# Side-chain changes in a minibinder against an XRE family regulator

The binder covered a largely polar surface of helices and loops on its target, an XRE family transcriptional regulator from the Bacteroidota/Chlorobiota group (the sequence may represent one domain). Serines, amides and charged groups made up much of this surface, and one loop presented a lysine beside a phenylalanine. All structures and binding effects described here were computed, not measured.

Target sequence: MSKSVVKSEIELFAINKAKKLREEANLSQSELAFKLGVSNGFIGQVESIKFPSKYNLDHIDKLALIFNCSPKEFLPELPINKNSEEFLL

Starting binder, 66 residues in three helices: SAETEAFLRYLHRALEQLSREDVLDVIEELRDELRHIERKGAPPEEIEAQRRYVAVAEAIYRRRFQ

The predicted pose of the binder on its target:
Amino acid sequence: MSKSVVKSEIELFAINKAKKLREEANLSQSELAFKLGVSNGFIGQVESIKFPSKYNLDHIDKLALIFNCSPKEFLPELPINKNSEEFLL
Amino acid sequence: SAETEAFLRYLHRALEQLSREDVLDVIEELRDELRHIERKGAPPEEIEAQRRYVAVAEAIYRRRFQ
């Protein structure tokens, strides 16, 4: 398994959803950082699988406000199995 | 800006610890964001900062792996 040890599969779910919404809104990483009230580099760190940065629940709530959606959109409908490659394969 | 310099220091520390393949992945992520903000016409300061991130990451790669 080659995924980052510092980000869990459910953390990546939220990150990938936020990234999709950011790109659909045509926002730069810096613009989203400003809207979220975090440092300019934070979104880049979170979106990279090589860095340990991740969204906390307060970030998720604010992201939902920014993108005008339910905070539930950043979580999977069902729990994620720890062996996600088996679950997805 | 102070935030730009802080991110450059963080980037430098992180890229010193990563494998060749991982450094290349980070460089491509930085280049992708640069292309995005250039296409949307972001403020010159934002574009310049992102160009510096790319340039520093590329220089680290060349120093470490060439």

Each mutant was made from the baseline, the best design up to that point, and compared with it. All changes were in the binder.

## 1. Leu11 to Arg and Val26 to Lys

The mutant combining Leu11 to Arg and Val26 to Lys looked like a step backward in the predictions. Leu11, in helix 1, had grazed target Phe51, while Val26, in helix 2, had rested against target Lys50 and Phe51. The mutant could not be placed reliably on the target. Positive charges plausibly suited this lysine and aromatic ring poorly, although neither change was tested alone. Neither was kept.

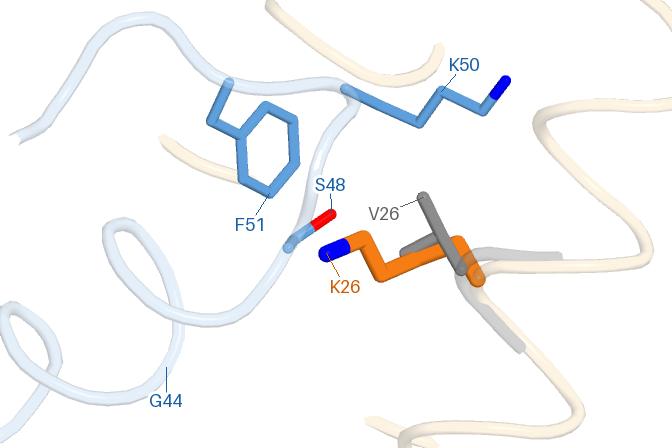
Val26 to Lys, overlaid on the baseline pose near target Gly44, Ser48, Lys50 and Phe51, with the old side chain gray, the new one orange and target residues blue. Each close-up shows one of several predicted models, with close polar atoms joined by dashes; some don't hold up in repeat predictions, and the text doesn't count them.

## 2. Tyr10 to Asn

With Tyr10 changed to Asn, affinity was predicted to hold about steady. The helix 1 tyrosine had lain against target Gln45 and Phe51, which the shorter asparagine only just reached. The ring's contacts therefore appeared to contribute little. The baseline retained Tyr10.

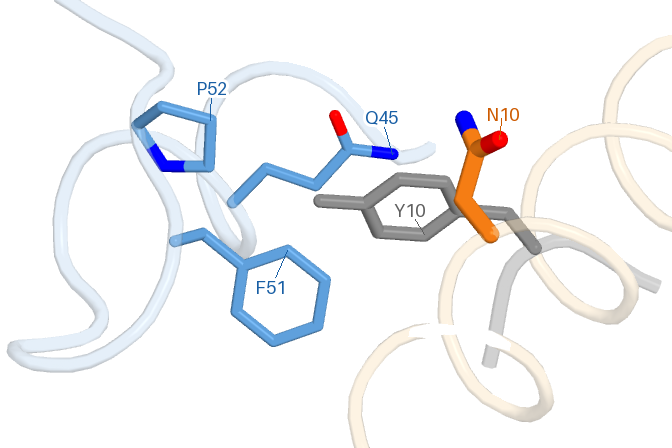
Tyr10 to Asn beside target Gln45, Phe51 and Pro52.

## 3. His36 to Phe

For this binder, His36 to Phe greatly helped predicted binding. The histidine, in helix 2, had formed a hydrogen bond with target Asn26. Phenylalanine gave up that bond but spread across target Glu23, Asn26, Leu27 and Ser28. Even polar residues offer backbone and aliphatic surface to a flat ring, and this broader fit probably outweighed the lost bond. The mutant became the baseline.

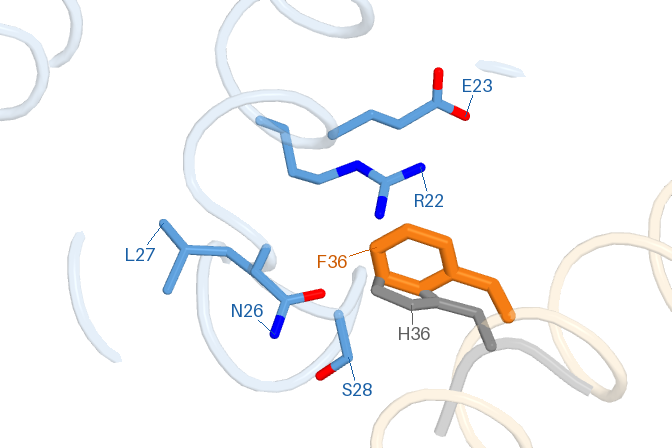
His36 to Phe beside target Arg22, Glu23, Asn26, Leu27 and Ser28.

## 4. Thr4 to Val

For Thr4 to Val, the computed call was no real difference. Neither side chain at this helix 1 position made lasting contact with the target, so replacing a hydroxyl with a methyl had no evident role at the interface. Thr4 stayed.

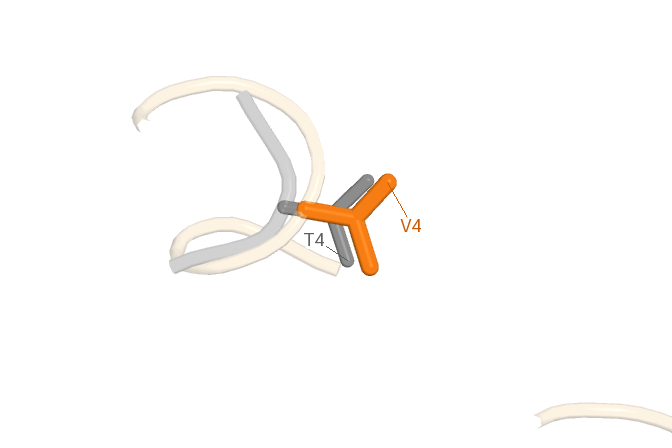
Thr4 to Val, with no target residue near enough to be drawn.

## 5. Leu18 to Met

The Leu18 to Met mutant looked like an improvement in modelled binding. From the loop after helix 1, leucine had only brushed target Lys50 and Phe51, whereas methionine settled against both. Its longer, unbranched chain probably reached the lysine stem and the ring more easily. The gain came despite the loss of a hydrogen bond from binder Glu29 to the backbone of target Ile49. Met18 was carried forward.

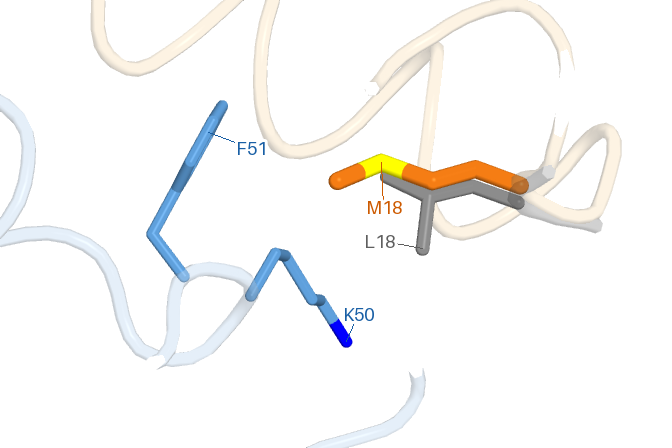
Leu18 to Met beside target Lys50 and Phe51.

## 6. Ala14 to Tyr and Gln17 to Tyr

When the binder carried Ala14 to Tyr and Gln17 to Tyr, its predicted affinity fell. Both positions lay in helix 1. Ala14 had contacted target Phe51, and Tyr14 reached target Pro52 as well, while position 17 had no persistent partner before or after. These contacts did not explain the decline, which could not be assigned to either change. Both were dropped.

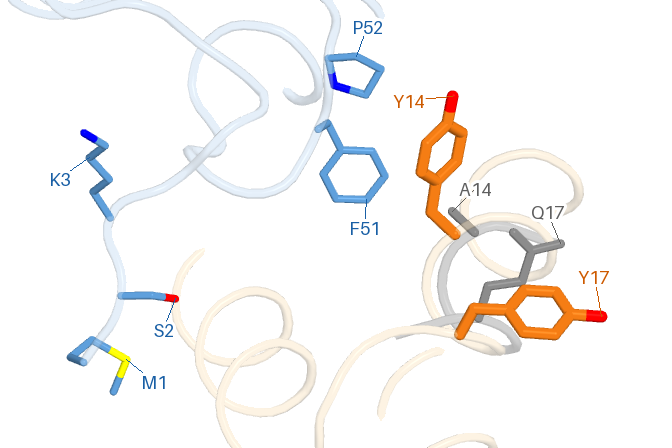
Ala14 to Tyr and Gln17 to Tyr near target Met1, Ser2, Lys3, Phe51 and Pro52.

## 7. Phe7 to Gln and Ile37 to Val

Together, Phe7 to Gln and Ile37 to Val helped computed binding. Phe7, in helix 1, had covered target Gly41 and Gln45. Glutamine stayed against Gly41 and formed a hydrogen bond with Gln45, a natural pairing of amides. In helix 2, the smaller Val37 lost most of isoleucine's contact with target Ser28. Elsewhere, binder Glu46 went from touching target Ser30 to hydrogen bonding with it. The new polar interactions may have supplied the gain, but the two changes were not separated. Both entered the baseline.

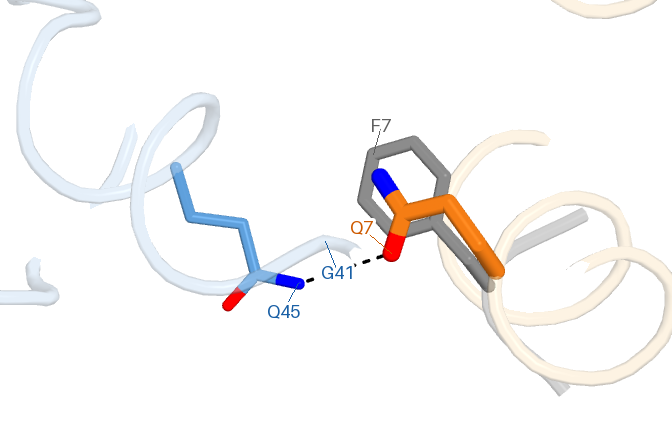
Phe7 to Gln beside target Gly41 and Gln45.

## 8. Glu46 to Gln

The predicted verdict on Glu46 to Gln was no difference. Glu46, in helix 3, had hydrogen bonded to target Ser28 and Ser30 while lying near the like charge of target Glu31. Glutamine kept the Ser28 bond, lost the Ser30 bond, and both touched and hydrogen bonded to Glu31. Relief of repulsion may have been offset by the loss at Ser30. Glu46 remained.

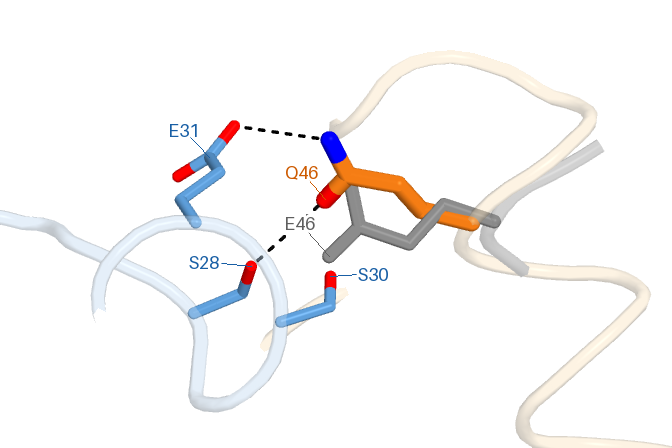
Glu46 to Gln beside target Ser28, Ser30 and Glu31.

## 9. Gln7 to Met

The Gln7 to Met mutant looked like a setback for predicted binding. Methionine lost the hydrogen bond to target Gln45 and only skimmed target Gly41. Because the two side chains are similar in length, the result suggested that the amide itself mattered. Gln7 was retained.

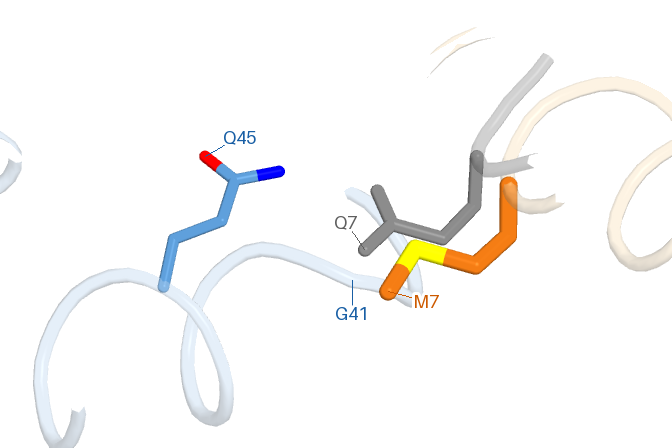
Gln7 to Met beside target Gly41 and Gln45.

## 10. Tyr10 to His and Glu33 to Arg

With Tyr10 to His and Glu33 to Arg, affinity was expected to fall sharply. His10 preserved contact with target Gln45 and Phe51 and added a hydrogen bond to Gln45. Glu33, in helix 2, had formed a salt bridge with target Arg22 and a hydrogen bond to the backbone of target Gln29. Arg33 touched and hydrogen bonded to target Gln29 and Gly44, but the salt bridge was gone. Binder Val26 also lost contact with target Phe51, and binder Glu46 its bond to target Ser30. Charge reversal near Arg22 was a likely cause, though it was not isolated. The baseline was unchanged.

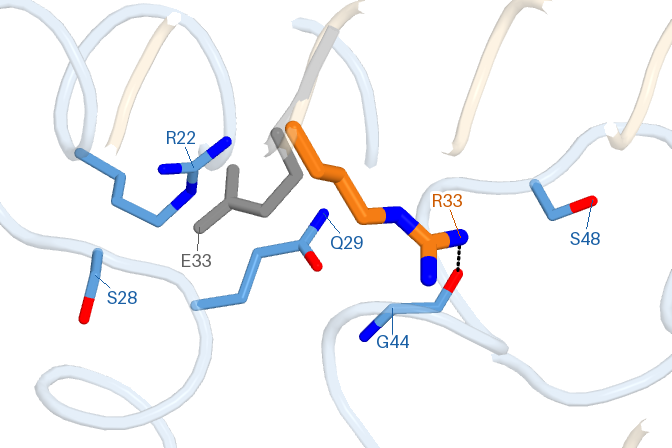
Glu33 to Arg among target Arg22, Ser28, Gln29, Gly44 and Ser48.

## 11. Glu3 to Gln

For this binder, Glu3 to Gln was predicted to be binding-neutral. In the baseline, Glu3 leaned on target Asn40 from the start of helix 1. Glutamine kept that contact and added a hydrogen bond to the Asn40 backbone, which perhaps only replaced a bond to water. The change was not adopted.

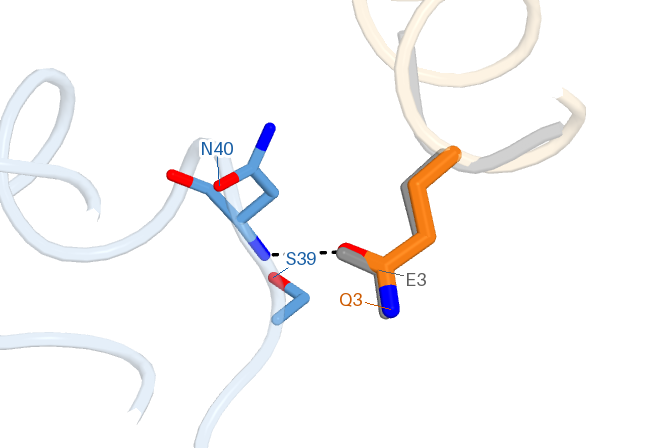
Glu3 to Gln beside target Ser39 and Asn40.

## 12. Asp25 to Trp and Glu29 to Phe

For Asp25 to Trp with Glu29 to Phe, the computed call was far worse. In helix 2, Asp25 had formed a salt bridge with target Lys50. Glu29 had hydrogen bonded to target Ser48 and, in this baseline, again to the Ile49 backbone. No dependable binding position emerged for the mutant. Bulky aromatics probably could not substitute for this polar network, although their separate effects were unknown. Both acids stayed.

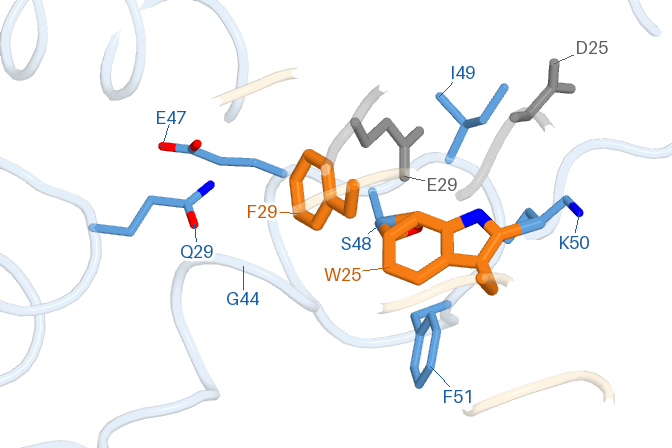
Asp25 to Trp and Glu29 to Phe near target Gln29, Gly44, Glu47, Ser48, Ile49, Lys50 and Phe51.

## 13. Gln7 to Met and Arg20 to Glu

The mutant pairing Gln7 to Met with Arg20 to Glu looked like a step backward in modelled affinity. Met7 again lacked the hydrogen bond, making only glancing contact with target Gly41 and Gln45. Position 20, in helix 2, had no stable target contact with either charge. Since Gln7 to Met had been unfavorable alone, it could account for this result. Neither change was kept.

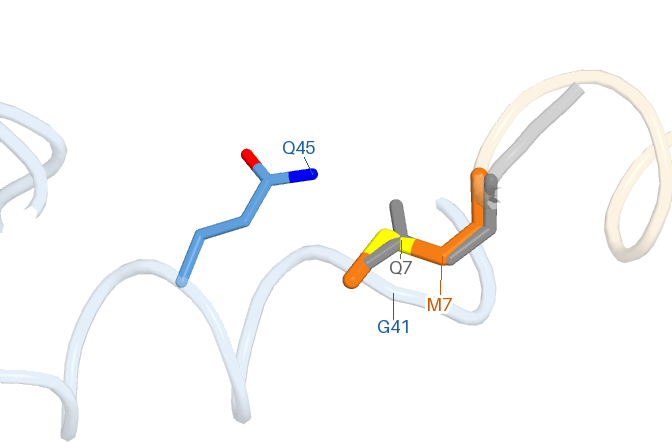
Gln7 to Met near target Gly41 and Gln45.

## 14. Phe36 to Leu

When the binder carried Phe36 to Leu, its predicted affinity fell steeply. Leucine retained contact with target Ser28 but not with Glu23, Asn26 or Leu27, and the hydrogen bond from binder Glu46 to target Ser30 gave way to simple contact. Hydrophobicity alone thus seemed insufficient without the ring's reach and flat face. Phe36 stayed.

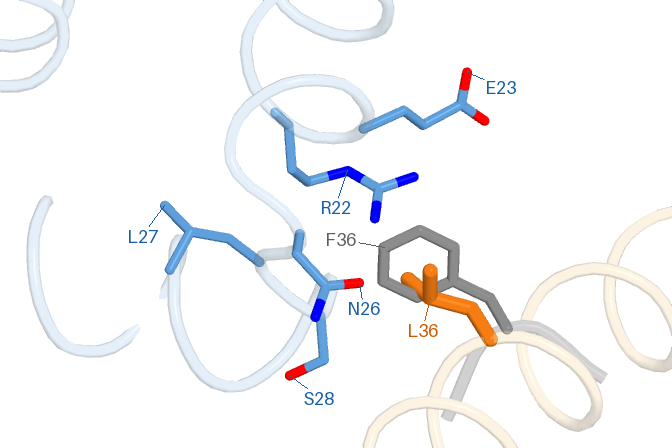
Phe36 to Leu beside target Arg22, Glu23, Asn26, Leu27 and Ser28.

## 15. Phe36 to His

The reversion Phe36 to His hindered predicted binding. Histidine recovered its hydrogen bond to target Asn26 but gave up phenylalanine's broad contact, and binder Glu46 again lost its bond to target Ser30. A smaller, polar ring apparently covered this patch less well. The reversion was discarded.

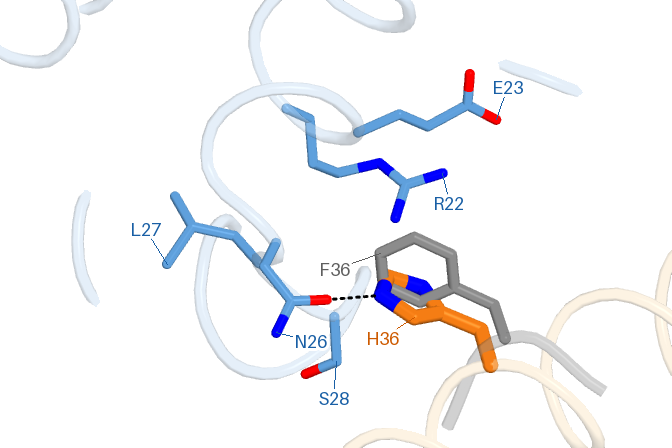
Phe36 to His beside target Arg22, Glu23, Asn26, Leu27 and Ser28.

## 16. Glu3 to Gln and Phe36 to Tyr

The predicted verdict on Glu3 to Gln with Phe36 to Tyr was much worse. Gln3 again added a hydrogen bond to the backbone of target Asn40. Tyr36 lay against target Leu27 and Ser28 and bonded to the Leu27 backbone, but no longer covered Glu23 or Asn26. Glu3 to Gln had been neutral alone, which pointed to the tyrosine, whose hydroxyl may have displaced the ring. Neither change was carried forward.

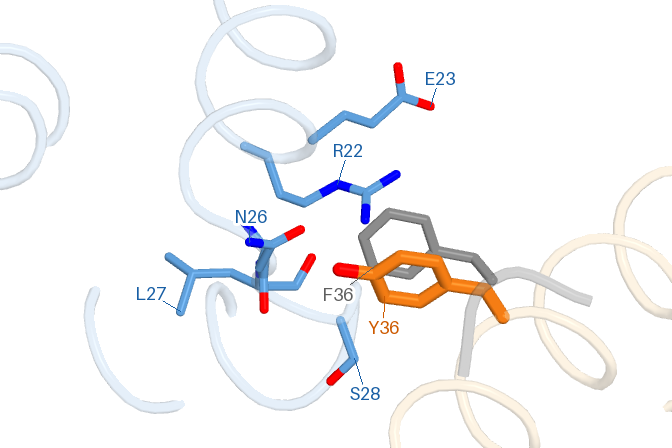
Phe36 to Tyr beside target Arg22, Glu23, Asn26, Leu27 and Ser28.

## 17. Phe36 to Arg

The Phe36 to Arg mutant looked like a large step backward in computed binding. Arginine lost the ring's contacts and brought a positive charge close to target Arg22, a combination that probably explained the decline. Binder Tyr53 gained a hydrogen bond to target Asn40, while binder Glu46 lost its bond to target Ser30. The baseline kept Phe36.

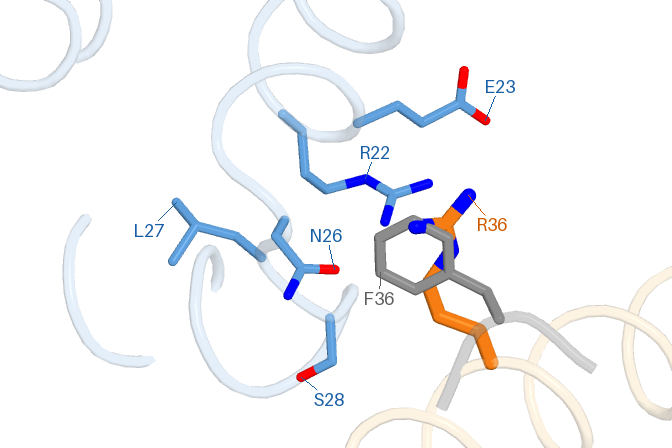
Phe36 to Arg beside target Arg22, Glu23, Asn26, Leu27 and Ser28.

## Final design and target preferences

The best design was mutant 7, which carried Phe7 to Gln, Leu18 to Met, His36 to Phe and Ile37 to Val. It was predicted to bind far better than the starting design, and its interface was modelled with confidence.

Final sequence: SAETEAQLRYLHRALEQMSREDVLDVIEELRDELRFVERKGAPPEEIEAQRRYVAVAEAIYRRRFQ

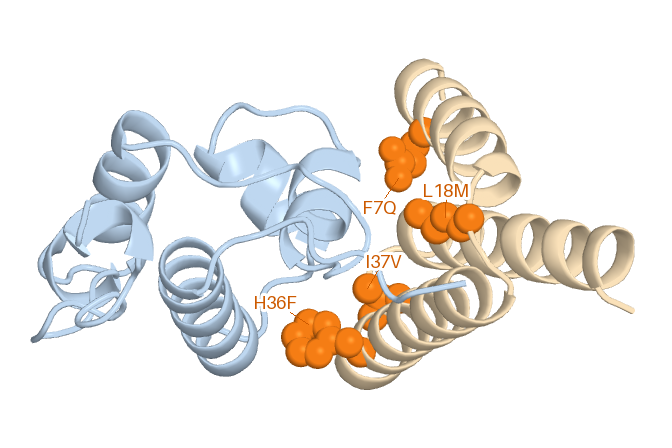
The final complex, with the target pale blue, the binder pale orange and side chains that differ from the start shown as orange spheres.

The predictions most clearly favored phenylalanine at binder position 36, lying across target Glu23, Asn26, Leu27 and Ser28. They also favored a flexible, hydrophobic methionine at position 18 against target Lys50 and Phe51, a patch shared with binder Ala14 and Val26. At position 7, they preferred a glutamine able to hydrogen bond with target Gln45.

The favored designs kept the acidic face of helix 2, with binder Asp22 and Asp25 at target Lys50, Glu29 at target Ser48, and Glu33 at target Arg22. Support for this came from paired changes, and Asp22 was never varied. Binder Lys40, also untested, paired with target Glu31. Positions 3, 4, 10 and 46 tolerated the single changes tried without predicted benefit.

The predictions disfavored Leu, His, Arg and probably Tyr at position 36, and Met at position 7. As pairs, they disfavored positive charges at 11 and 26, tyrosines at 14 and 17, aromatics at 25 and 29, and His10 with Arg33. Overall, they favored closely fitting nonpolar side chains at positions 18 and 36, with the complementary charges between them left intact.